The starting design was an 87-residue helical minibinder, set against a DUF4375 domain-containing protein from Aquimarina.

Target sequence: MRVFGSLLLMIMIMTHNLYAQDMEAIREGFKNASSSELKSDSFLELTERAYQETKTPLMQGYYGVALAVNASFANNIFSKIGDFNKGKKQIDKAISKAKDNIELRMIRLSVQANAPKIAGYYKNIDEDKSFLLSHIDKVEDKELKQFIKGFMENTDVF

Starting binder sequence: EKYSKEELRKFYKYLEENGIEIGLEELGEETLEEYRRYKRLLKESGGKNELYKRAVEFYKEALELMIGLLEQYRPEYDVEEYKREVQ

Predicted complex (target, then binder):
Amino acid sequence: MRVFGSLLLMIMIMTHNLYAQDMEAIREGFKNASSSELKSDSFLELTERAYQETKTPLMQGYYGVALAVNASFANNIFSKIGDFNKGKKQIDKAISKAKDNIELRMIRLSVQANAPKIAGYYKNIDEDKSFLLSHIDKVEDKELKQFIKGFMENTDVF
Amino acid sequence: EKYSKEELRKFYKYLEENGIEIGLEELGEETLEEYRRYKRLLKESGGKNELYKRAVEFYKEALELMIGLLEQYRPEYDVEEYKREVQ
Repeated sequence: MRVFGSLLLMIMIMTHNLYAQDMEAIREGFKNASSSELKSDSFLELTERAYQETKTPLMQGYYGVALAVNASFANNIFSKIGDFNKGKKQIDKAISKAKDNIELRMIRLSVQANAPKIAGYYKNIDEDKSFLLSHIDKVEDKELKQFIKGFMENTDVF
Repeated sequence: EKYSKEELRKFYKYLEENGIEIGLEELGEETLEEYRRYKRLLKESGGKNELYKRAVEFYKEALELMIGLLEQYRPEYDVEEYKREVQ
């Protein structure tokens, strides 16, 4: 057994654990971001960094929902709606790059289902609800499946 | 007058650009319904729920914005009930 082969496998295992922990932190941040300004600010910082480092559609979507949640803490209604619109644009861009990503569809649904109608972001609720219902049982990633099922159980649109 | 005519024009343009299919009248009624709902939820929580408190503050501002929009763009629509609610 080659020593270099064993070392390479250990490095791969370590990097996979880092990715799993990063997603766990992001998903936990998502669940708790709206509970206080401090948690919202922390989630925005986390997701902005994750998006800038990876440039993936999924991290762009999480950055977008972080912007949208953080908008609720702005000083006045015009700032709230303006900041919300920045989040909306990131979410929509992310989905345009990865239309079949079930986690991105959950993100858009979470924002649209909870946003006030005056913010102008509600047209995809039925579309994303239908997408989640028809695809959730086919998700092979067990942690992702449980995360989305938890979201569905705690969201009144289901 | 809480909002200037120019501020109202800019926000109306925002609604148009985002393809709001609900008319201004329906948006005003839904805003009133949400404002009343969160005031009730906050009262039932004993005034302690911070999320309900933030929602009440937001929907009060939103209803004030809707009064301005309706007065400017739907002048025949009666907003006196809305005005009484935000007093």

All structures and binding outcomes described here came from computational prediction, and none was measured experimentally.

The binder's first and third helices covered a hydrophobic surface formed by the target's Ile77, Phe78, Ile81 and Ile118, with binder residues Phe11, Phe58 and Leu65 at the center. From the second helix, Leu27 rested against the target's Lys117 and Ile118. Around the edge, the binder's Glu21 and Glu30 formed salt bridges with the target's Lys123 and Lys117, respectively. This design was the first baseline, the best design so far, on which each variant was built and against which it was compared.

## Variant 1: positions 11 and 19

Mutating Phe11 to Leu and Gly19 to Ala gave a variant that ranked far worse and could not be placed reliably on the target. Phe11 had touched the target's Phe78, Ile81 and Ile118, a spread that leucine may be too small to cover. Gly19, in a loop, had hydrogen-bonded through its backbone to the target's Lys123. Either change could have been responsible.

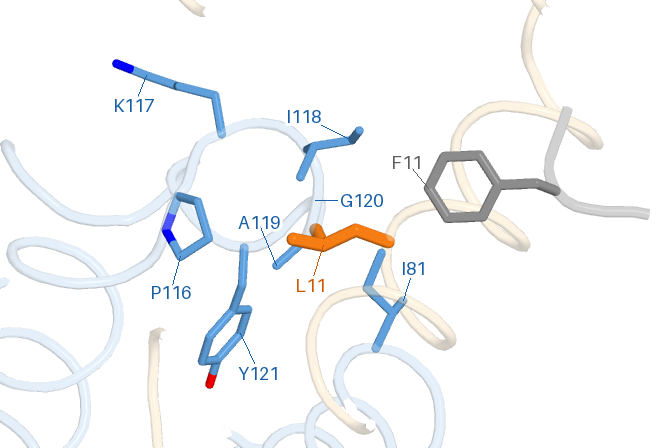
Phe11 to Leu, overlaid on the baseline pose near target Ile81, Ile118 and Ala119, with the old side chain gray, the new one orange and target residues blue. Throughout, dashed lines are the polar contacts of just the one model drawn; the text goes by what most predictions agree on, which may be fewer bonds.

## Variant 2: positions 11, 58, 59 and 65

Phe11 to Leu, Phe58 to Tyr, Tyr59 to Met and Leu65 to Gln together made predicted binding much worse, leaving no dependable pose. Phe58 had lain against the target's Ile77, Lys80, Pro116 and Ile118, Tyr59 against Pro116, and Leu65 against Ile77, Phe78 and Ile118. A new hydroxyl and amide may have been costly to bury on this largely nonpolar surface.

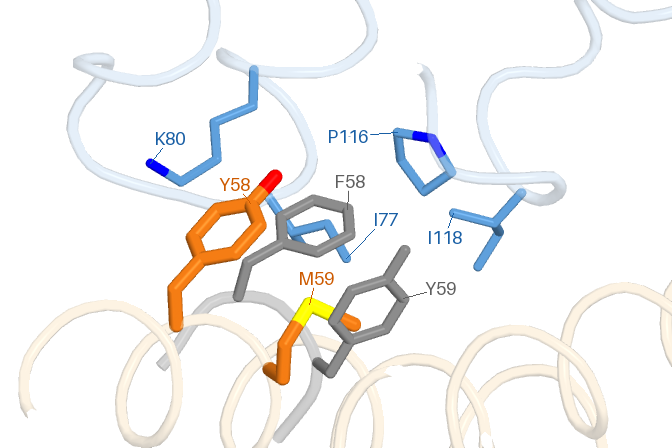
Phe58 to Tyr and Tyr59 to Met, overlaid on the baseline pose near target Ile77, Lys80, Pro116 and Ile118.

## Variant 3: positions 11 and 27

With Phe11 to Tyr and Leu27 to Lys, the modelled interaction became far weaker and its geometry uncertain. Tyrosine brought a hydroxyl to a position surrounded by hydrophobic target residues, while lysine put a positive charge where leucine had touched the target's Lys117. Both were plausible liabilities.

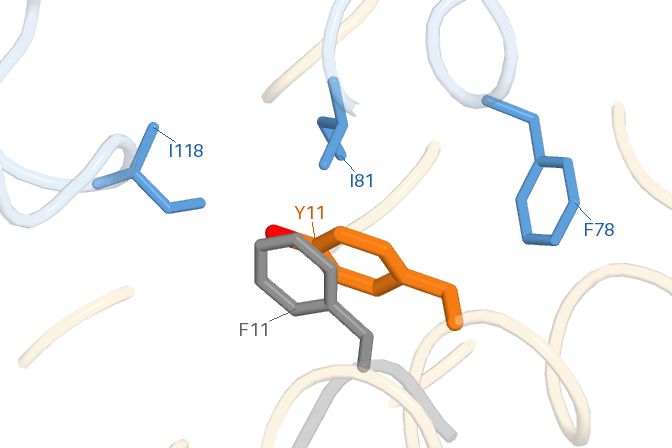
Phe11 to Tyr, with target Phe78, Ile81 and Ile118.

## Variant 4: positions 21 and 30

The variant carrying Glu21 to Asp and Glu30 to Asp was predicted to bind better. Position 21 gave up its salt bridge to the target's Lys123 but still touched that residue, and it gained hydrogen bonds to the target's Tyr122, including through its own backbone. Asp30 kept the salt bridge to the target's Lys117 and also lay against it. Elsewhere, the binder's Leu51 met the target's Ser34.

The shorter acids may have allowed a closer fit, although their separate contributions were unknown. This variant became the baseline.

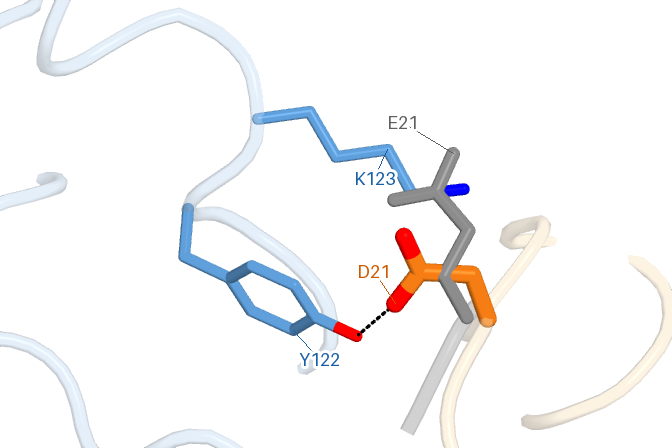
Glu21 to Asp, with target Tyr122 and Lys123.

## Variant 5: positions 3, 7, 15 and 27

Tyr3 to Leu, Glu7 to Leu, Leu15 to Phe and Leu27 to Phe produced a design far inferior by the score, with no trustworthy placement. Tyr3 and Glu7 had both contacted the target's Phe78, while Leu15 had grazed its Ile118 and Leu27 had rested on it. The larger rings may have crowded Ile118, or the loss of Tyr3 may have left Phe78 poorly covered.

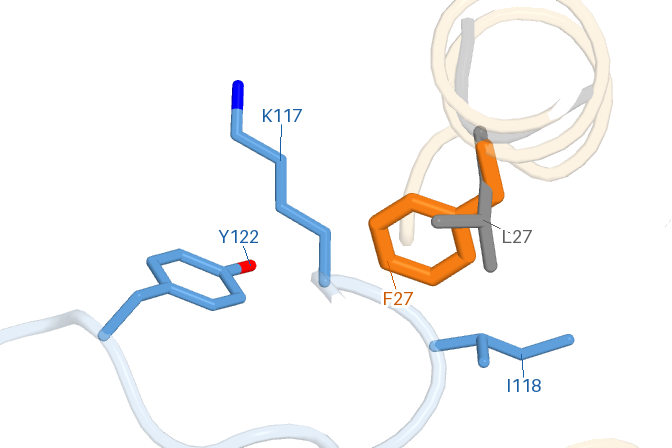
Leu27 to Phe, overlaid on the baseline pose near target Lys117, Ile118 and Tyr122.

## Variant 6: positions 51, 58, 61 and 65

Changing Leu51 to Tyr, Phe58 to Arg, Glu61 to Asp and Leu65 to Val was expected to hurt greatly, and no reliable complex emerged. Phe58, Glu61 and Leu65 had all contacted the target's Ile77, with Glu61 also hydrogen-bonding to its backbone. Shortening two of them probably loosened this cluster, and arginine brought a like charge toward the target's Lys80.

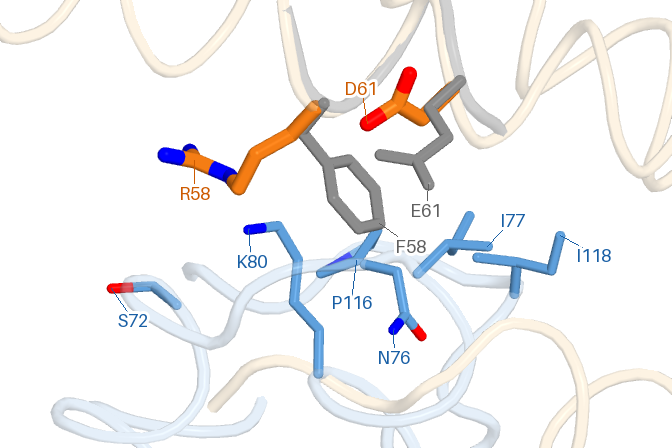
Phe58 to Arg and Glu61 to Asp, overlaid on the baseline pose near target Asn76, Ile77, Lys80 and Ile118.

## Variant 7: positions 14 and 51

The pair Tyr14 to Phe and Leu51 to Ile ranked far worse, and the binder's position became uncertain. Tyr14 had touched the target's Ile81 and Asn85 and hydrogen-bonded to the backbone of Ala119, which phenylalanine's side chain cannot do. Leu51 had touched only the target's Ser34. These modest changes did not readily explain so large a drop.

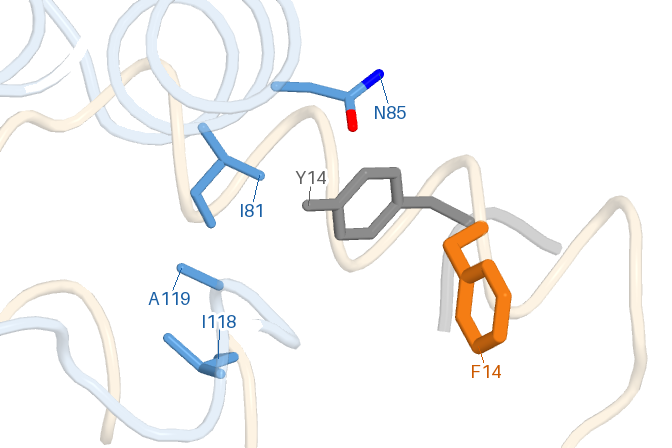
Tyr14 to Phe, overlaid on the baseline pose near target Ile81, Asn85 and Ala119.

## Variant 8: positions 10 and 29

Lys10 to Glu and Glu29 to Arg left predicted binding essentially unchanged. Neither position made a persistent contact with the target before or after, which probably explained why the charge reversals were tolerated. The binder's Glu61 lost its contact with the target's Asn76 and its hydrogen bond to Ile77, at no evident cost. The baseline was retained.

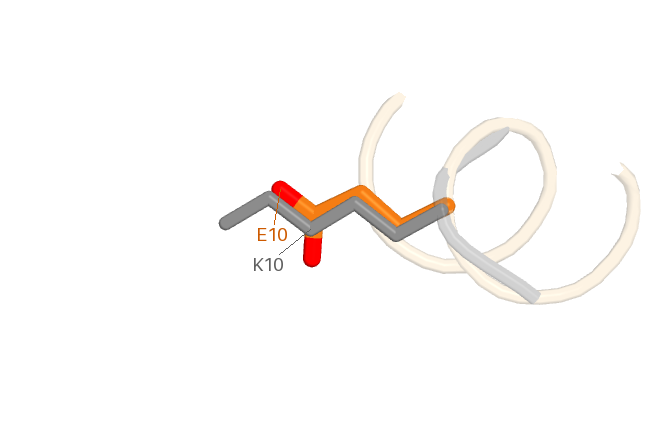
Lys10 to Glu, with no target residue near enough to be shown.

## Variant 9: positions 19 and 54

When Gly19 to Ser was combined with Arg54 to Glu, the modelled interaction weakened sharply and no convincing pose remained. Arg54 had hydrogen-bonded to the backbone of the target's Ser34 and lain against its Phe73. Glutamate is shorter and cannot donate such a bond, although a disturbance of the loop by Ser19 was also possible.

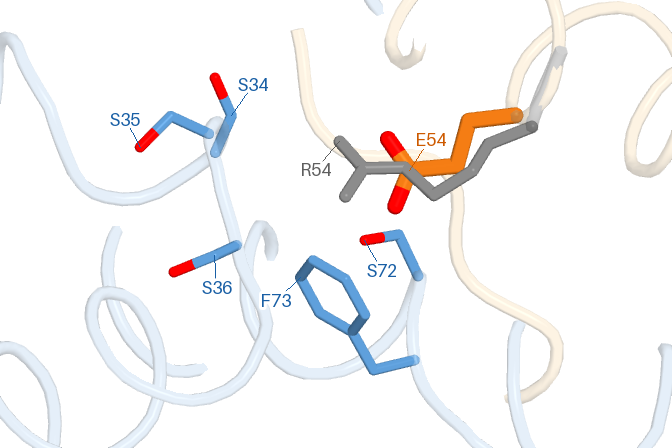
Arg54 to Glu, overlaid on the baseline pose near target Ser34, Ser35 and Phe73.

## Variant 10: positions 14, 19, 51 and 79

Tyr14 to Phe, Gly19 to Val, Leu51 to Ile and Val79 to Thr yielded a variant that was superior by the score. Phe14 lacked the old hydrogen bond but lay against the target's Ile81 and Ala119. Val19 exchanged glycine's backbone hydrogen bond for contact with the target's Tyr122. Ile51 only brushed the target's Ser34, position 79 stayed clear of the interface, and the binder's Ile20 left the target's Gly120.

The same mutations at 14 and 51 had ranked far worse in variant 7, so Val19, Thr79 or both made the difference. Valine was the likelier source, since it added nonpolar contact. All four mutations were carried into the new baseline.

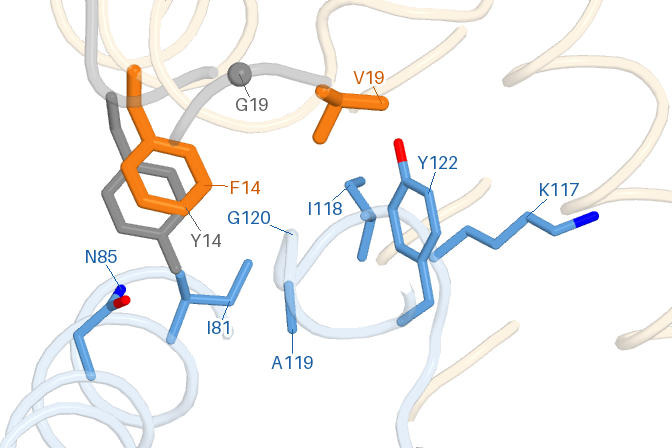
Tyr14 to Phe and Gly19 to Val, with target Ile81, Asn85, Ala119 and Tyr122.

## Variant 11: positions 27, 51, 61 and 62

A variant with Leu27 to Tyr, Ile51 to His, Glu61 to Lys and Ala62 to Arg was predicted to bind far worse and lacked a well-defined pose. Ala62 had sat just within reach of the target's Ile77 and Ile118, an unlikely home for a long, charged side chain. Tyr27 also added bulk beside the target's Ile118, but no single cause could be identified.

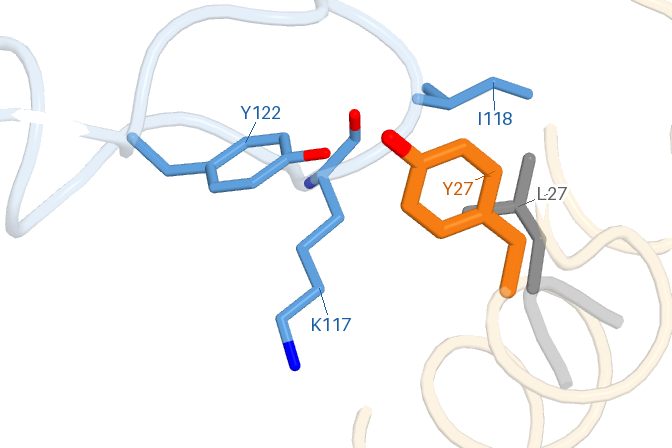
Leu27 to Tyr, overlaid on the baseline pose near target Lys117, Ile118 and Tyr122.

## Variant 12: positions 11 and 61

Phe11 to Ile with Glu61 to Thr ranked far below the baseline. Ile11 still reached the target's Phe78 but no longer Ile81 or Ile118, whereas Thr61 preserved the contact with its Ile77. The binder's Leu65 lost the target's Phe78 and Met66 lost Ile118, although Leu15 moved against Ile118. The pattern suggested that short, branched isoleucine could not fill the center of the interface.

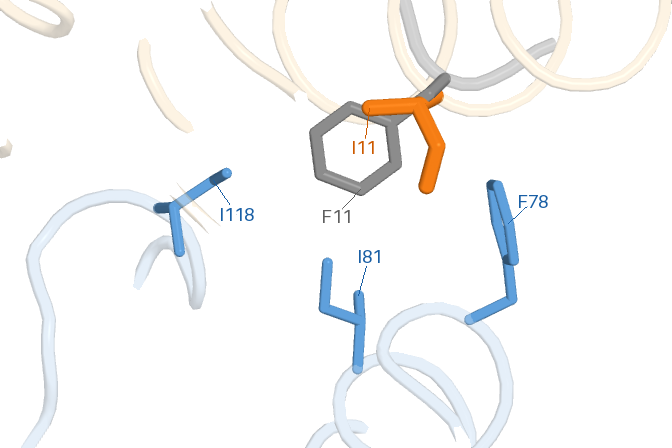
Phe11 to Ile, with target Phe78, Ile81 and Ile118.

## Variant 13: positions 11 and 31

After Phe11 to Met and Thr31 to Ile, the modelled interaction was about as strong as before. Met11 retained the target's Phe78 and Ile81 but not Ile118, which gained contacts from the binder's Ile31 and Val19 while losing Met66. Methionine's length and flexibility probably let it stand in for much of the ring, perhaps with help from Ile31. Neither mutation was kept.

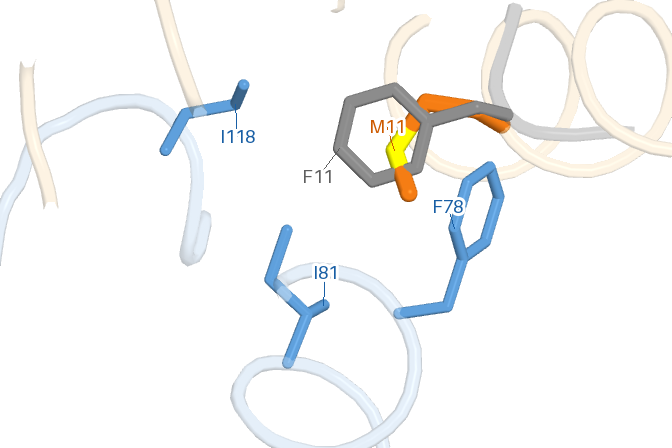
Phe11 to Met, with target Phe78, Ile81 and Ile118.

## Variant 14: positions 18 and 62

The mutations Asn18 to Met and Ala62 to Thr were expected to hurt substantially. Asn18 had hydrogen-bonded to the target's Lys88 and, through its backbone, to Lys123, but methionine merely skimmed Ala119. Thr62 pressed more closely on the target's Ile77 and Ile118, while the binder's Phe14, Val19 and Phe58 lost Ala119, Tyr122 and Ile118, respectively. A polar anchor had gone, and the added bulk may have wedged the surfaces apart.

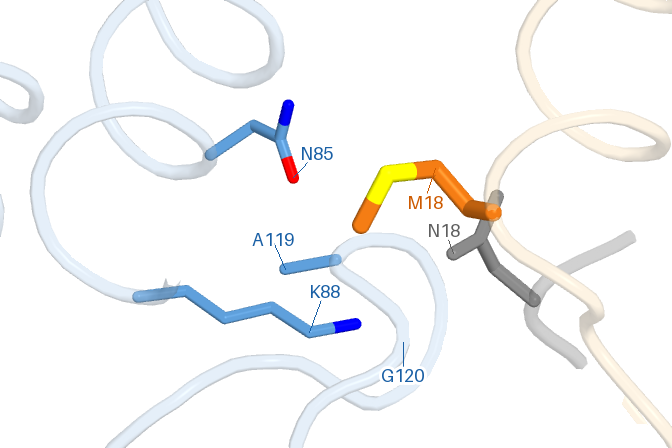
Asn18 to Met, with target Asn85, Lys88, Ala119 and Gly120.

## Variant 15: positions 3, 18, 58 and 61

Predicted binding fell steeply with Tyr3 to Gln, Asn18 to Arg, Phe58 to Ala and Glu61 to Ser, and the binder could not be positioned with certainty. Tyr3, Phe58 and Glu61 had all covered the target's Ile77, so their smaller replacements probably left it exposed. Arg18 may also have been repelled by the target's Lys88.

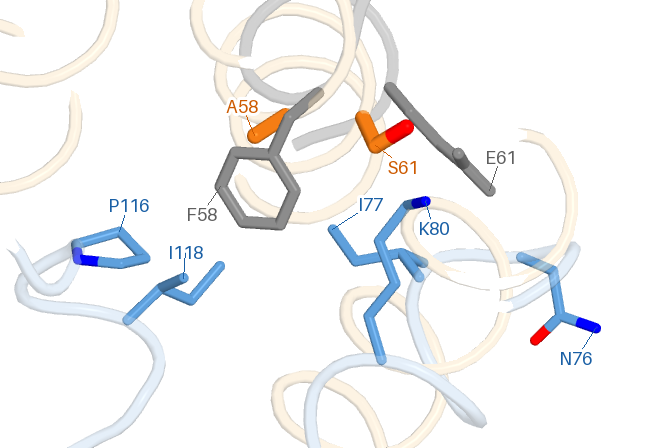
Phe58 to Ala and Glu61 to Ser, overlaid on the baseline pose near target Ile77, Lys80, Pro116 and Ile118.

## Variant 16: positions 15 and 31

Leu15 to Ile together with Thr31 to Ile ranked worse. Position 15 lost its faint contact with the target's Ile118, and Ile31 again touched that residue while the binder's Met66 let go of it. Because Ile31 had been tolerated in variant 13, Ile15 was the likelier cause, though neither was tested alone.

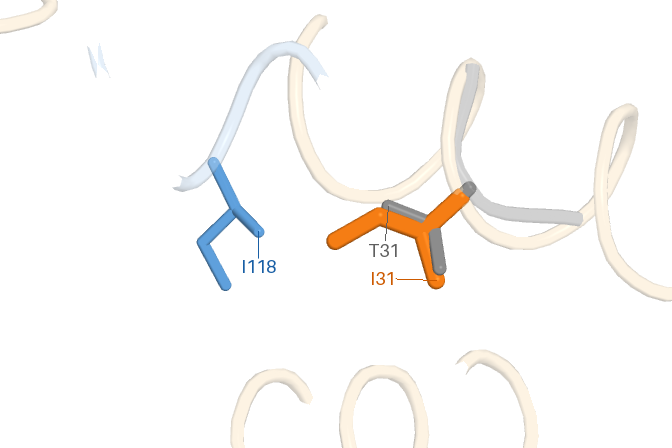
Thr31 to Ile, with target Ile118.

## The resulting design

Variant 10 was the best overall, ranking better than the start and having a confidently predicted interface. It carried Tyr14 to Phe, Gly19 to Val, Glu21 to Asp, Glu30 to Asp, Leu51 to Ile and Val79 to Thr.

Final binder sequence: EKYSKEELRKFYKFLEENVIDIGLEELGEDTLEEYRRYKRLLKESGGKNEIYKRAVEFYKEALELMIGLLEQYRPEYDTEEYKREVQ

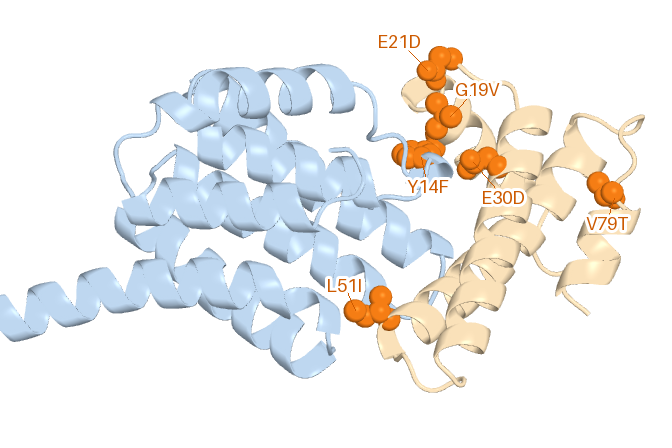
The whole final complex, with the target pale blue, the binder pale orange and side chains that differ from the start as orange spheres.

## What the predictions favored

The predictions favored thorough nonpolar coverage of the target's Ile77, Phe78, Ile81 and Ile118. The binder supplied it through phenylalanines at 11 and 58 and leucines at 27 and 65, supported by Tyr3, Tyr59 and Met66, with a small alanine at 62. Methionine was the only replacement tolerated at 11, and it was tested only alongside Ile31.

At the rim, the favored binder residues were short acids at 21 and 30, facing the target's Tyr122 and Lys117, and hydrogen-bond partners at 18 and 54, facing its Lys88 and Ser34. Phe14 was favored only in the design that also carried Val19 and Thr79.

The changes to avoid appeared to be shortening or adding polarity to the central side chains, enlarging positions 27 and 62, and placing positive charge near the target's lysines. Because every variant combined mutations, these preferences remained inferences from groups of changes.